# Fitting a three-helix minibinder to a TIGR02646 family protein

The target was a TIGR02646 family protein from Sedimentisphaera; the sequence shown may be one domain of it. The binder was a minibinder of 63 residues.

Target sequence: MSPQDFERWKRGSSSANWSDFTKLEEICRNLKNSLSQEQKGNCCYCEKKNDCQNSRDSHVEHLLPRSKYPQKTFAYDNLLLSCNFSDSCGFSKGNTCIPVAPTDPDCEKRFTYTGDGQVIPADPEDSNAEKTIKILGLNSKRLIDNRRSIIRELAKACPDYISSAAENCNEWYKGFYTVIKYVEKKL

Starting binder sequence: MEYTEEEKKARREKAREVAEKIREALKNGNVNAISLEEIFEGDGGDAEYLEALKALQKARKEQ

In silico complex, binder last:
Amino acid sequence: MSPQDFERWKRGSSSANWSDFTKLEEICRNLKNSLSQEQKGNCCYCEKKNDCQNSRDSHVEHLLPRSKYPQKTFAYDNLLLSCNFSDSCGFSKGNTCIPVAPTDPDCEKRFTYTGDGQVIPADPEDSNAEKTIKILGLNSKRLIDNRRSIIRELAKACPDYISSAAENCNEWYKGFYTVIKYVEKKL
Amino acid sequence: MEYTEEEKKARREKAREVAEKIREALKNGNVNAISLEEIFEGDGGDAEYLEALKALQKARKEQ
Repeated sequence: MSPQDFERWKRGSSSANWSDFTKLEEICRNLKNSLSQEQKGNCCYCEKKNDCQNSRDSHVEHLLPRSKYPQKTFAYDNLLLSCNFSDSCGFSKGNTCIPVAPTDPDCEKRFTYTGDGQVIPADPEDSNAEKTIKILGLNSKRLIDNRRSIIRELAKACPDYISSAAENCNEWYKGFYTVIKYVEKKL
Repeated sequence: MEYTEEEKKARREKAREVAEKIREALKNGNVNAISLEEIFEGDGGDAEYLEALKALQKARKEQ
């Protein structure tokens, strides 16, 4: 839910750019908290846990990039939080539009995993899912290694531990909820 | 990360090896002979493997 101070500021600030906005510490902090709560404290793309108030760890991500959609710069439904890794997610995406957005209601159903930690389209003919994986760098070595490590550990665990891991993913695995659910679904 | 053709072949071979173990386990009525680790070793999108895995999961639910 968009913060009220952010919505009020938008109505009074039709000429401000993003750089001007980010200097408004309280409004920006509240915006980041709201986005983070909707994303359960995780990157909107790879699901790794991050600190929404640490600019070294995350950034506000424009789903439709400012360079192409300046009119969406302050649209709350165009704002997400992404991690700051250079090989994936918001920084890999850059100014490219992705065909499958994390805000799409069927987004999760279009993707699945392999047992060695890759992300693949759920339907092998879903070329838009494949493009999205590549644009977002979701099969970078770092992410594959992280997901594979989680899968291997949970494959040796009892079902009750796996269920608890899904409920506690941020504390136990620094996020990666859907990877844990992929393991759980094979029980 | 892009797999080489050699790596893709090895993954298909592993998937089909696990699929065969699954079919043998089903034939023998031992649905628990396949470990979760083996399930993930085979799970790379291979159609023959996915068919075998679905059969295993169905048999496990019926027990």

## The site and the starting contacts

The target surface combined helix residues, including Ala155, Tyr182, Val183 and Lys186, with a strand and loop region around Thr114, Gly115, Asp116 and Ile120. On the binder, Phe40 in helix 2 sat centrally, touching target Gly115, Ile151, Ala155, Tyr182, Val183 and Lys186. Leu36 and Glu37 lay nearby against Ala155. In the loop after helix 2, binder Asp43 paired with Lys186, hydrogen-bonded to Tyr182 and made a backbone hydrogen bond with Gly115. In helix 1, Arg11 formed a salt bridge with Asp116, and Tyr3 hydrogen-bonded to Asp116 and Gln118.

Every structure and effect described here was computed, the effects from interface scores, and none was measured in an experiment. At each step, mutations were made to the parent sequence, meaning the best-scoring design so far.

## Helix 1 and the loop after helix 2

The first step combined three binder mutations: Tyr3 to Glu, Ile39 to Val and Asp43 to Glu. The triple mutant scored below the parent sequence, which was kept. Glu3 still touched target Gln118 but lost Tyr3's hydrogen bonds, and Val39 made only slight contact with Lys186. Glu43 kept the salt bridge to Lys186 and the bond to Tyr182, but not the backbone bond with Gly115. The longer acid may have suited the loop less well, though the three changes cannot be separated here.

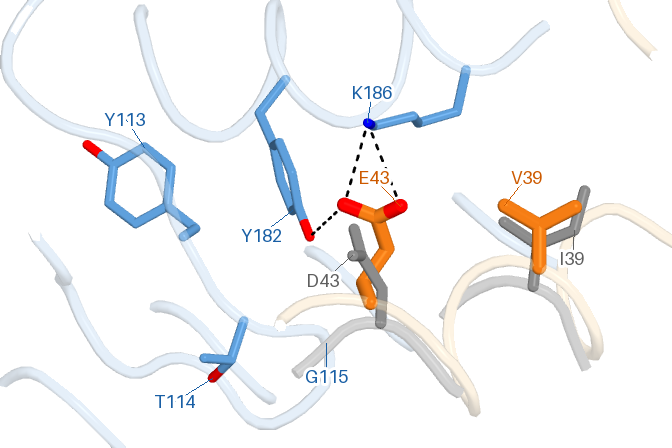
Asp43 to Glu and Ile39 to Val, with the old side chains gray, the new ones orange and target residues Tyr113, Thr114, Gly115, Tyr182 and Lys186 blue. The close-ups each come from a single predicted structure, whose polar contacts are dashed; the text goes by what most predictions agree on, which may be fewer bonds.

Tyr3 to Glu was then made alone, and it scored level with the parent sequence, which stayed in place. Glu3 hydrogen-bonded to target Gln118, while the bond to Asp116 was gone, as was a backbone bond between binder Met1 and Asn139. A polar side chain could evidently still serve Gln118. This mutation on its own therefore did not account for the drop in the triple mutant.

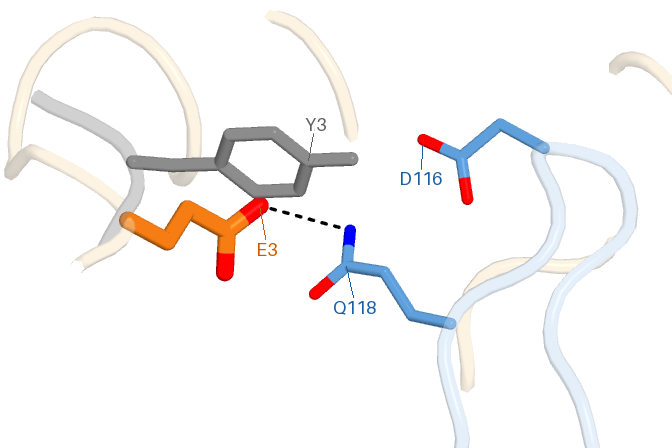
Tyr3 to Glu, beside target residues Asp116 and Gln118.

Gly45 to Pro changed the same loop that holds Asp43. It scored above the parent sequence and became the new parent. Gly45 had no steady contact with the target, whereas Pro45 rested against Ile120. Tyr3 lost its hydrogen bond to Gln118 and Ile39 its contact with Lys186, so the gain was not free of cost. A likely reason for the positive effect is the added nonpolar contact with Ile120.

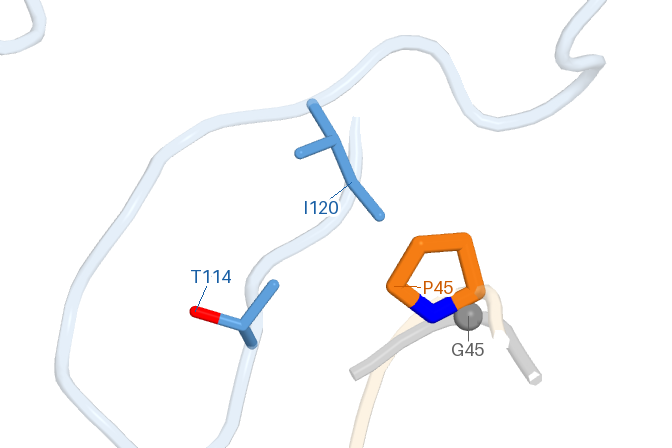
Gly45 to Pro, beside target residues Thr114 and Ile120.

## The tip of helix 1

Glu2 to Val scored about the same as the parent sequence and was not carried forward. Glu2 had made only slight contact with target Lys134, and Val2 had no steady contact at all. With so little to lose, a neutral prediction is unsurprising.

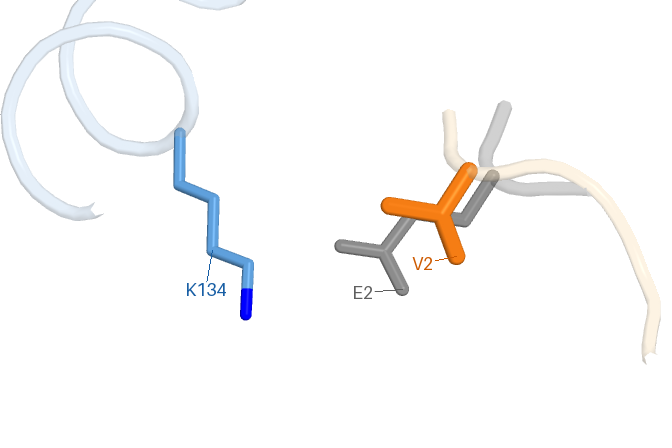
Glu2 to Val, beside target residue Lys134.

Glu2 to Tyr was also predicted to leave binding essentially unchanged, and the parent sequence remained. Here the new side chain did find the target, lying against Lys141 and Ile144. The contacts do not explain why this brought no predicted benefit.

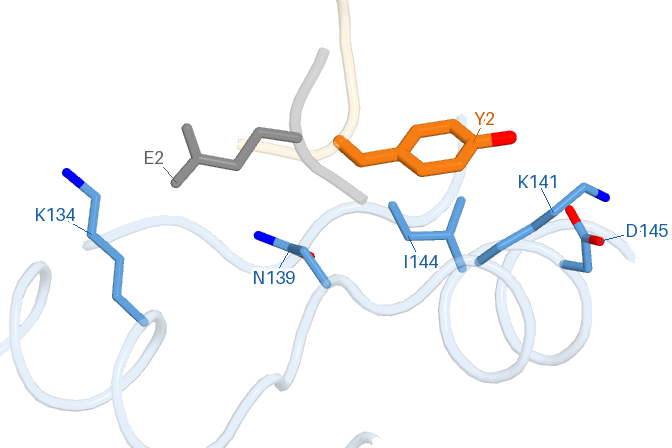
Glu2 to Tyr, beside target residues Lys134, Asn139, Lys141, Ile144 and Asp145.

## The center of helix 2 and its surroundings

Phe40 to Trp altered the central side chain, and the predicted effect was strongly negative; the parent sequence was retained. Phe40 had touched six target residues, from Gly115 to Lys186. With Trp40, the model settled on no trustworthy placement of the binder, so no new contacts can be read. The larger aromatic ring may have been too bulky for this crowded spot.

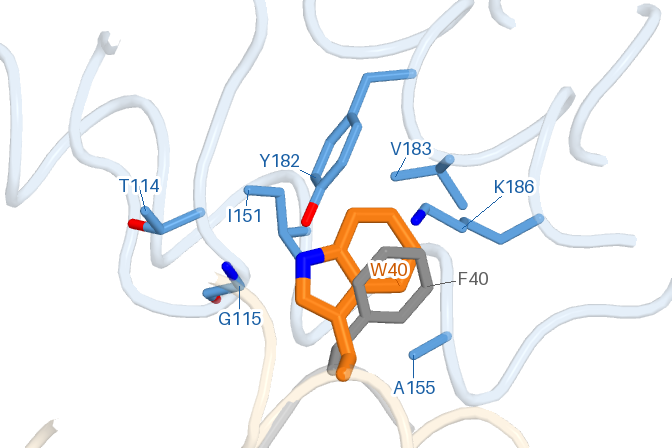
Phe40 to Trp, laid onto the parent's pose, beside target residues Thr114, Gly115, Ile151, Ala155, Tyr182, Val183 and Lys186.

Met1 to Tyr, Asp43 to Glu and Pro45 to Met were introduced together. The combination scored far below the parent sequence, which was not replaced. In the parent, Met1 lightly touched target residues Asn139 to Lys141, Asp43 held Gly115, Tyr182 and Lys186, and Pro45 met Ile120. The mutant's placement was too uncertain to show what became of these contacts, and no single mutation can be blamed.

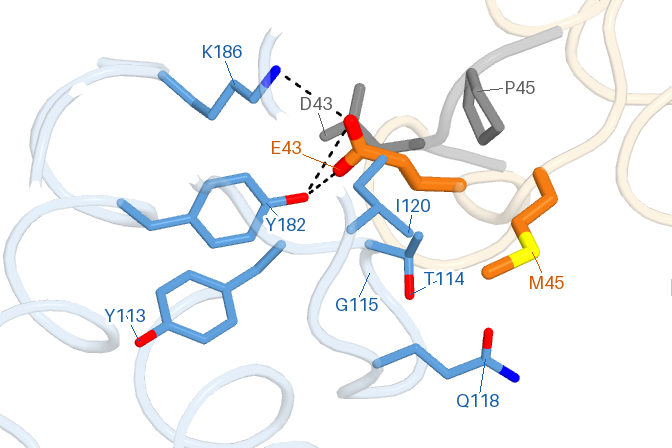
Asp43 to Glu and Pro45 to Met, beside target residues Tyr113, Thr114, Gly115, Gln118, Ile120, Tyr182 and Lys186.

Leu53 to Val, in helix 3, was predicted to weaken binding greatly, and the parent sequence stood. Leu53 had only grazed target Lys186, and the mutant again lacked a reliable pose. So slight a contact does not explain so large a drop.

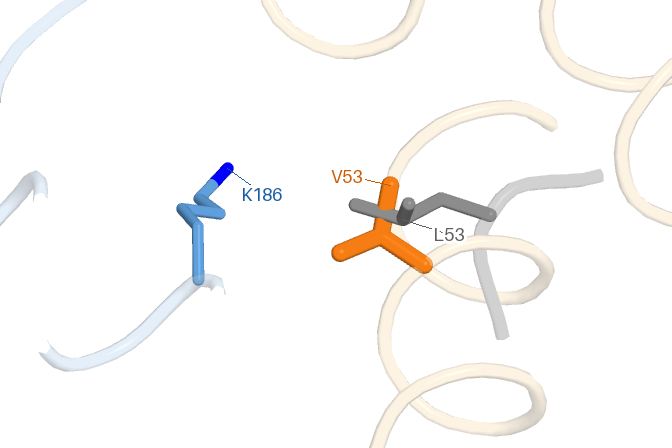
Leu53 to Val, beside target residue Lys186.

Phe40 to Leu returned to the central position. This mutation was predicted to strengthen binding, and it joined the parent sequence. Leu40 gave up Phe40's contact with Gly115 but kept those with Ile151, Ala155, Tyr182, Val183 and Lys186, while binder Leu36 gained one with Leu187. A smaller nonpolar side chain probably fit this spot with less crowding.

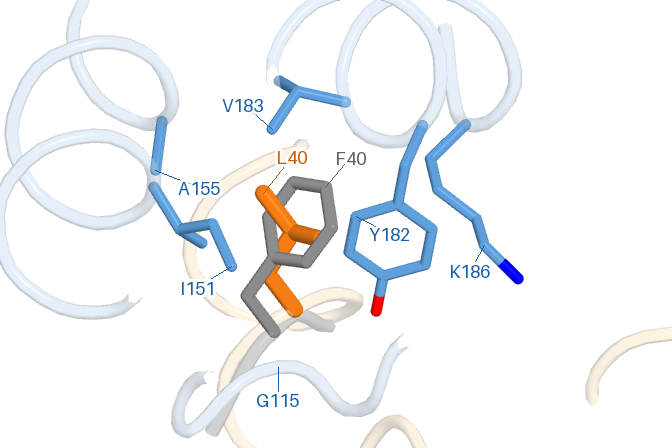
Phe40 to Leu, beside target residues Gly115, Ile151, Ala155, Tyr182, Val183 and Lys186.

Leu36 to Phe enlarged the neighboring side chain. It scored far below the parent sequence, which was left unchanged. Phe36 kept Leu36's contacts with Ala155, Lys186 and Leu187 and added Val183, but Leu40 lost its contacts with Ile151 and Val183. The bulkier ring may have gained its place at Leu40's expense.

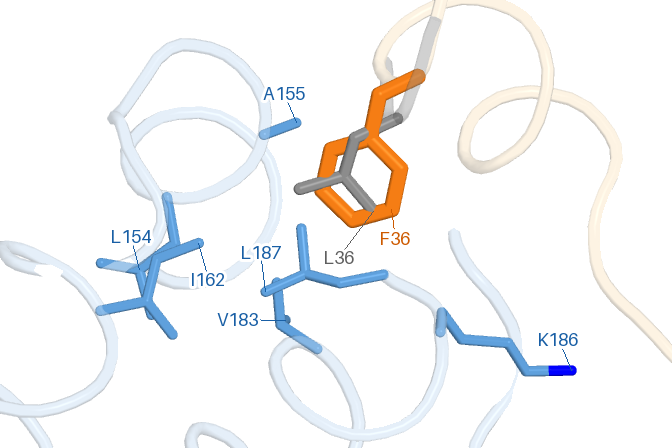
Leu36 to Phe, beside target residues Leu154, Ala155, Ile162, Val183, Lys186 and Leu187.

## Helix 2 together with helix 1

Arg11 to His, Leu36 to Glu and Leu40 to Ser were combined. Their predicted effect was strongly negative, and the parent sequence was kept. Arg11's salt bridge with Asp116 and the nonpolar contacts of Leu36 and Leu40 all vanished, and the binder was modelled in a different pose. Putting charged and polar side chains where two leucines had met nonpolar target residues is a plausible cause, though the step does not separate the three.

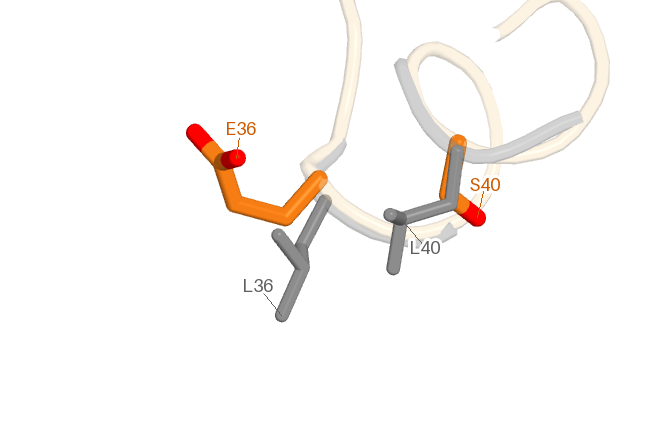
Leu40 to Ser and Leu36 to Glu, with the old binder laid onto the new pose and no target residue close enough to be drawn.

Glu2 to Ser, Leu36 to Phe and Leu53 to Val came next as a set. This set scored below the parent sequence, so nothing was carried forward. Phe36 again reached Val183 as well as Ala155, Lys186 and Leu187, but Ser2 and Val53 had no steady contact. Tyr3 also lost its contacts with Asp116 and Gln118, which may have contributed.

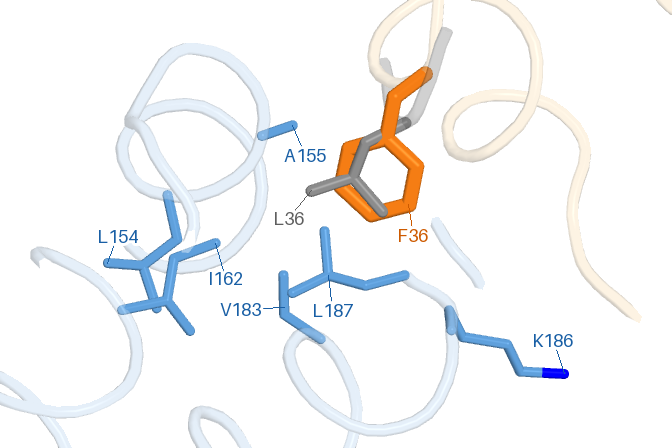
Leu36 to Phe, made alongside Glu2 to Ser and Leu53 to Val, beside target residues Leu154, Ala155, Ile162, Val183, Lys186 and Leu187.

Glu20 to Lys, near the far end of helix 1, scored level with the parent sequence and was not adopted. Neither side chain had a steady contact with the target, so even a reversal of charge had little to act on.

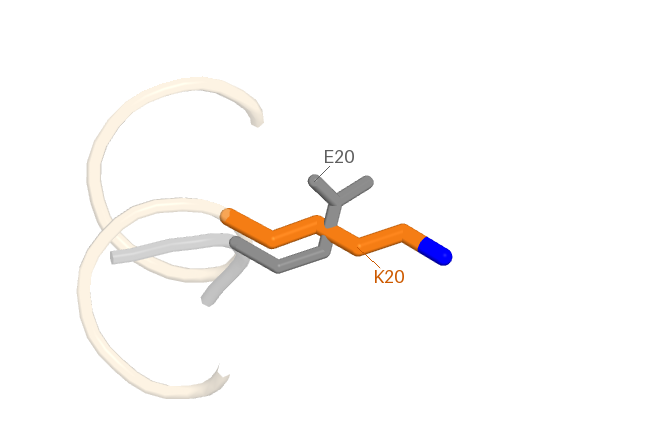
Glu20 to Lys, with no target residue close enough to be drawn.

Arg11 to Gln, Leu36 to Ala and Pro45 to Val were tested as a trio, which scored far below the parent sequence; the parent was retained. Gln11 merely brushed Asp116, without the salt bridge, and Ala36 kept only Leu187 of Leu36's three contacts. Val45 still touched Ile120. The lost charge pairing and the smaller nonpolar surface could both have mattered, but their shares are unknown.

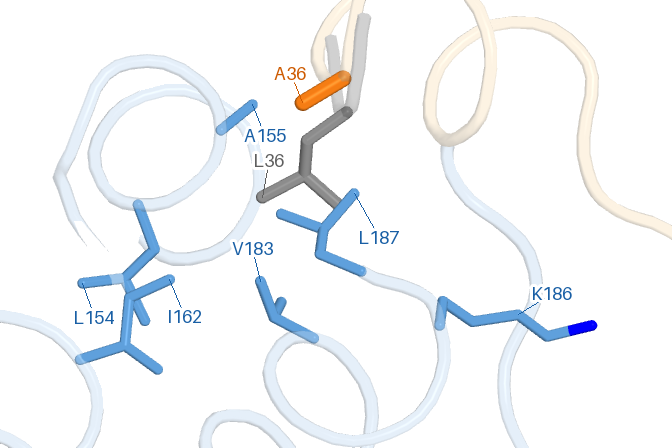
Leu36 to Ala, beside target residues Leu154, Ala155, Ile162, Val183, Lys186 and Leu187.

Arg11 to Tyr, made alone, was predicted to weaken binding, and the parent sequence stayed. Tyr11 had no steady contact with the target, so the salt bridge to Asp116 was gone. Because Tyr carries no positive charge to pair with that acid, the loss is a reasonable explanation.

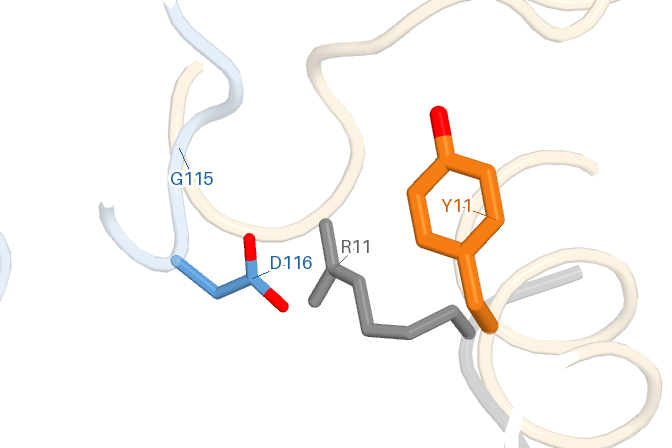
Arg11 to Tyr, beside target residues Gly115 and Asp116.

Glu20 to Lys, Leu50 to Lys and Glu51 to Lys spread positive charge over helices 1 and 3. Together they had no clear predicted effect, and the parent sequence was not changed. None of the original side chains had a steady target contact, and afterward only Lys50 came near, lightly touching Pro124.

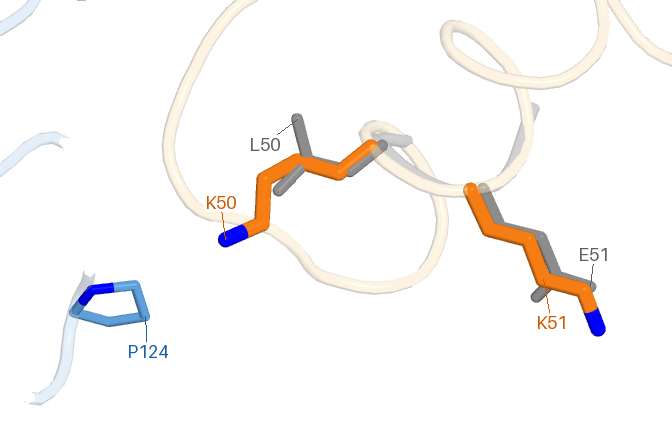
Leu50 to Lys and Glu51 to Lys, beside target residue Pro124.

Thr4 to Ile, Arg11 to His and Leu36 to Phe were made together. The trio scored above the parent sequence and replaced it. Ile4 touched target Gln118 and Asn139, where Thr4 had no steady contact. His11 gave up the salt bridge but lay against Thr114 and Asp116, and Phe36 added Val183 to Leu36's contacts. Elsewhere, Tyr3 moved from Asp116 and Gln118 to Lys141, and Glu7 formed a salt bridge with Arg148, despite sitting near the like-charged Asp116. The added contacts plausibly outweighed those lost, but the gain belongs to the combination.

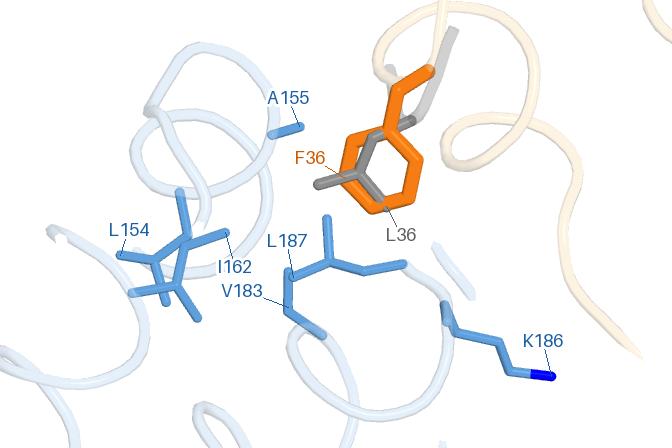
Leu36 to Phe, made alongside Thr4 to Ile and Arg11 to His, beside target residues Leu154, Ala155, Ile162, Val183, Lys186 and Leu187.

Lys8 to Arg, in helix 1, scored about the same as the parent sequence and was not carried forward. Arg8 formed a salt bridge with target Glu130, which Lys8 had only grazed, but Leu40 lost its contact with Ala155. The gain and the loss may have offset each other.

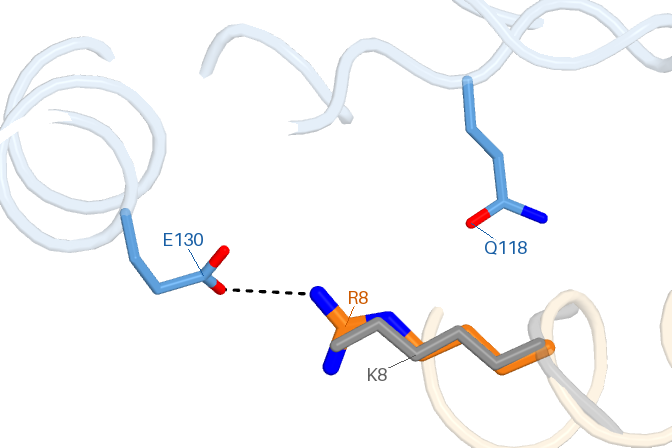
Lys8 to Arg, beside target residues Gln118 and Glu130.

## The best design and what this target wants

The best design carried Thr4 to Ile, Arg11 to His, Leu36 to Phe, Phe40 to Leu and Gly45 to Pro. It scored far above the starting design, with a confidently predicted interface.

Best binder sequence: MEYIEEEKKAHREKAREVAEKIREALKNGNVNAISFEEILEGDGPDAEYLEALKALQKARKEQ

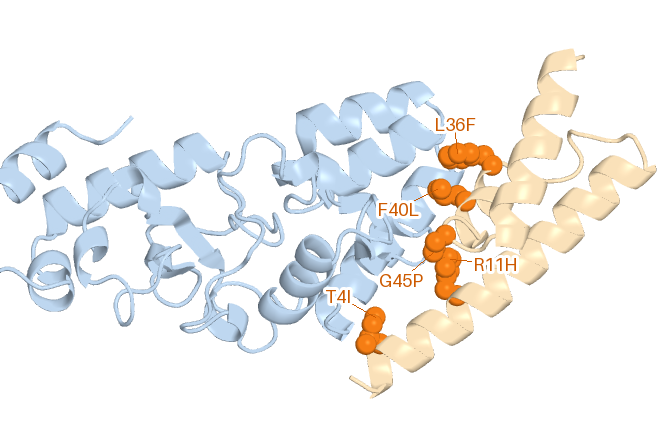
The whole complex, with the target pale blue, the binder pale orange and the side chains that differ from the start shown as orange spheres.

The predictions favor a nonpolar side chain of moderate size at position 40, facing Ile151, Ala155, Tyr182 and Val183. Leu scored above Phe, Trp scored far below it, and Ser appeared only in a strongly negative combination. Position 36 also favors a nonpolar side chain, but its best size depends on context: Phe scored far below Leu when introduced alone, yet belonged to the successful trio with Ile4 and His11. Ala and Glu occurred there only in combinations that scored far lower.

In the loop, Asp43 is worth keeping for its links to Gly115, Tyr182 and Lys186. Glu was tried there twice, each time in a lower-scoring group, so the case against it is suggestive only. Pro45 is favored over Gly, with a nonpolar contact to Ile120; Met and Val were never tested there alone.

Position 11 should stay in touch with Asp116. Arg did so through charge and His through contact in the best design, while Tyr lost the contact and scored lower. Ile4 is a promising partner for Gln118 and Asn139, though it was not tested separately. Leu53 is best left alone, even though its contacts do not show why.

Positions 2 and 20 tolerated the single changes tried, and Lys8 to Arg was likewise neutral, so effort there promises little. Above all, the predictions advise against excess bulk at position 40, polar side chains in the nonpolar center, and judging a mutation by its new contacts without checking what its neighbors lose.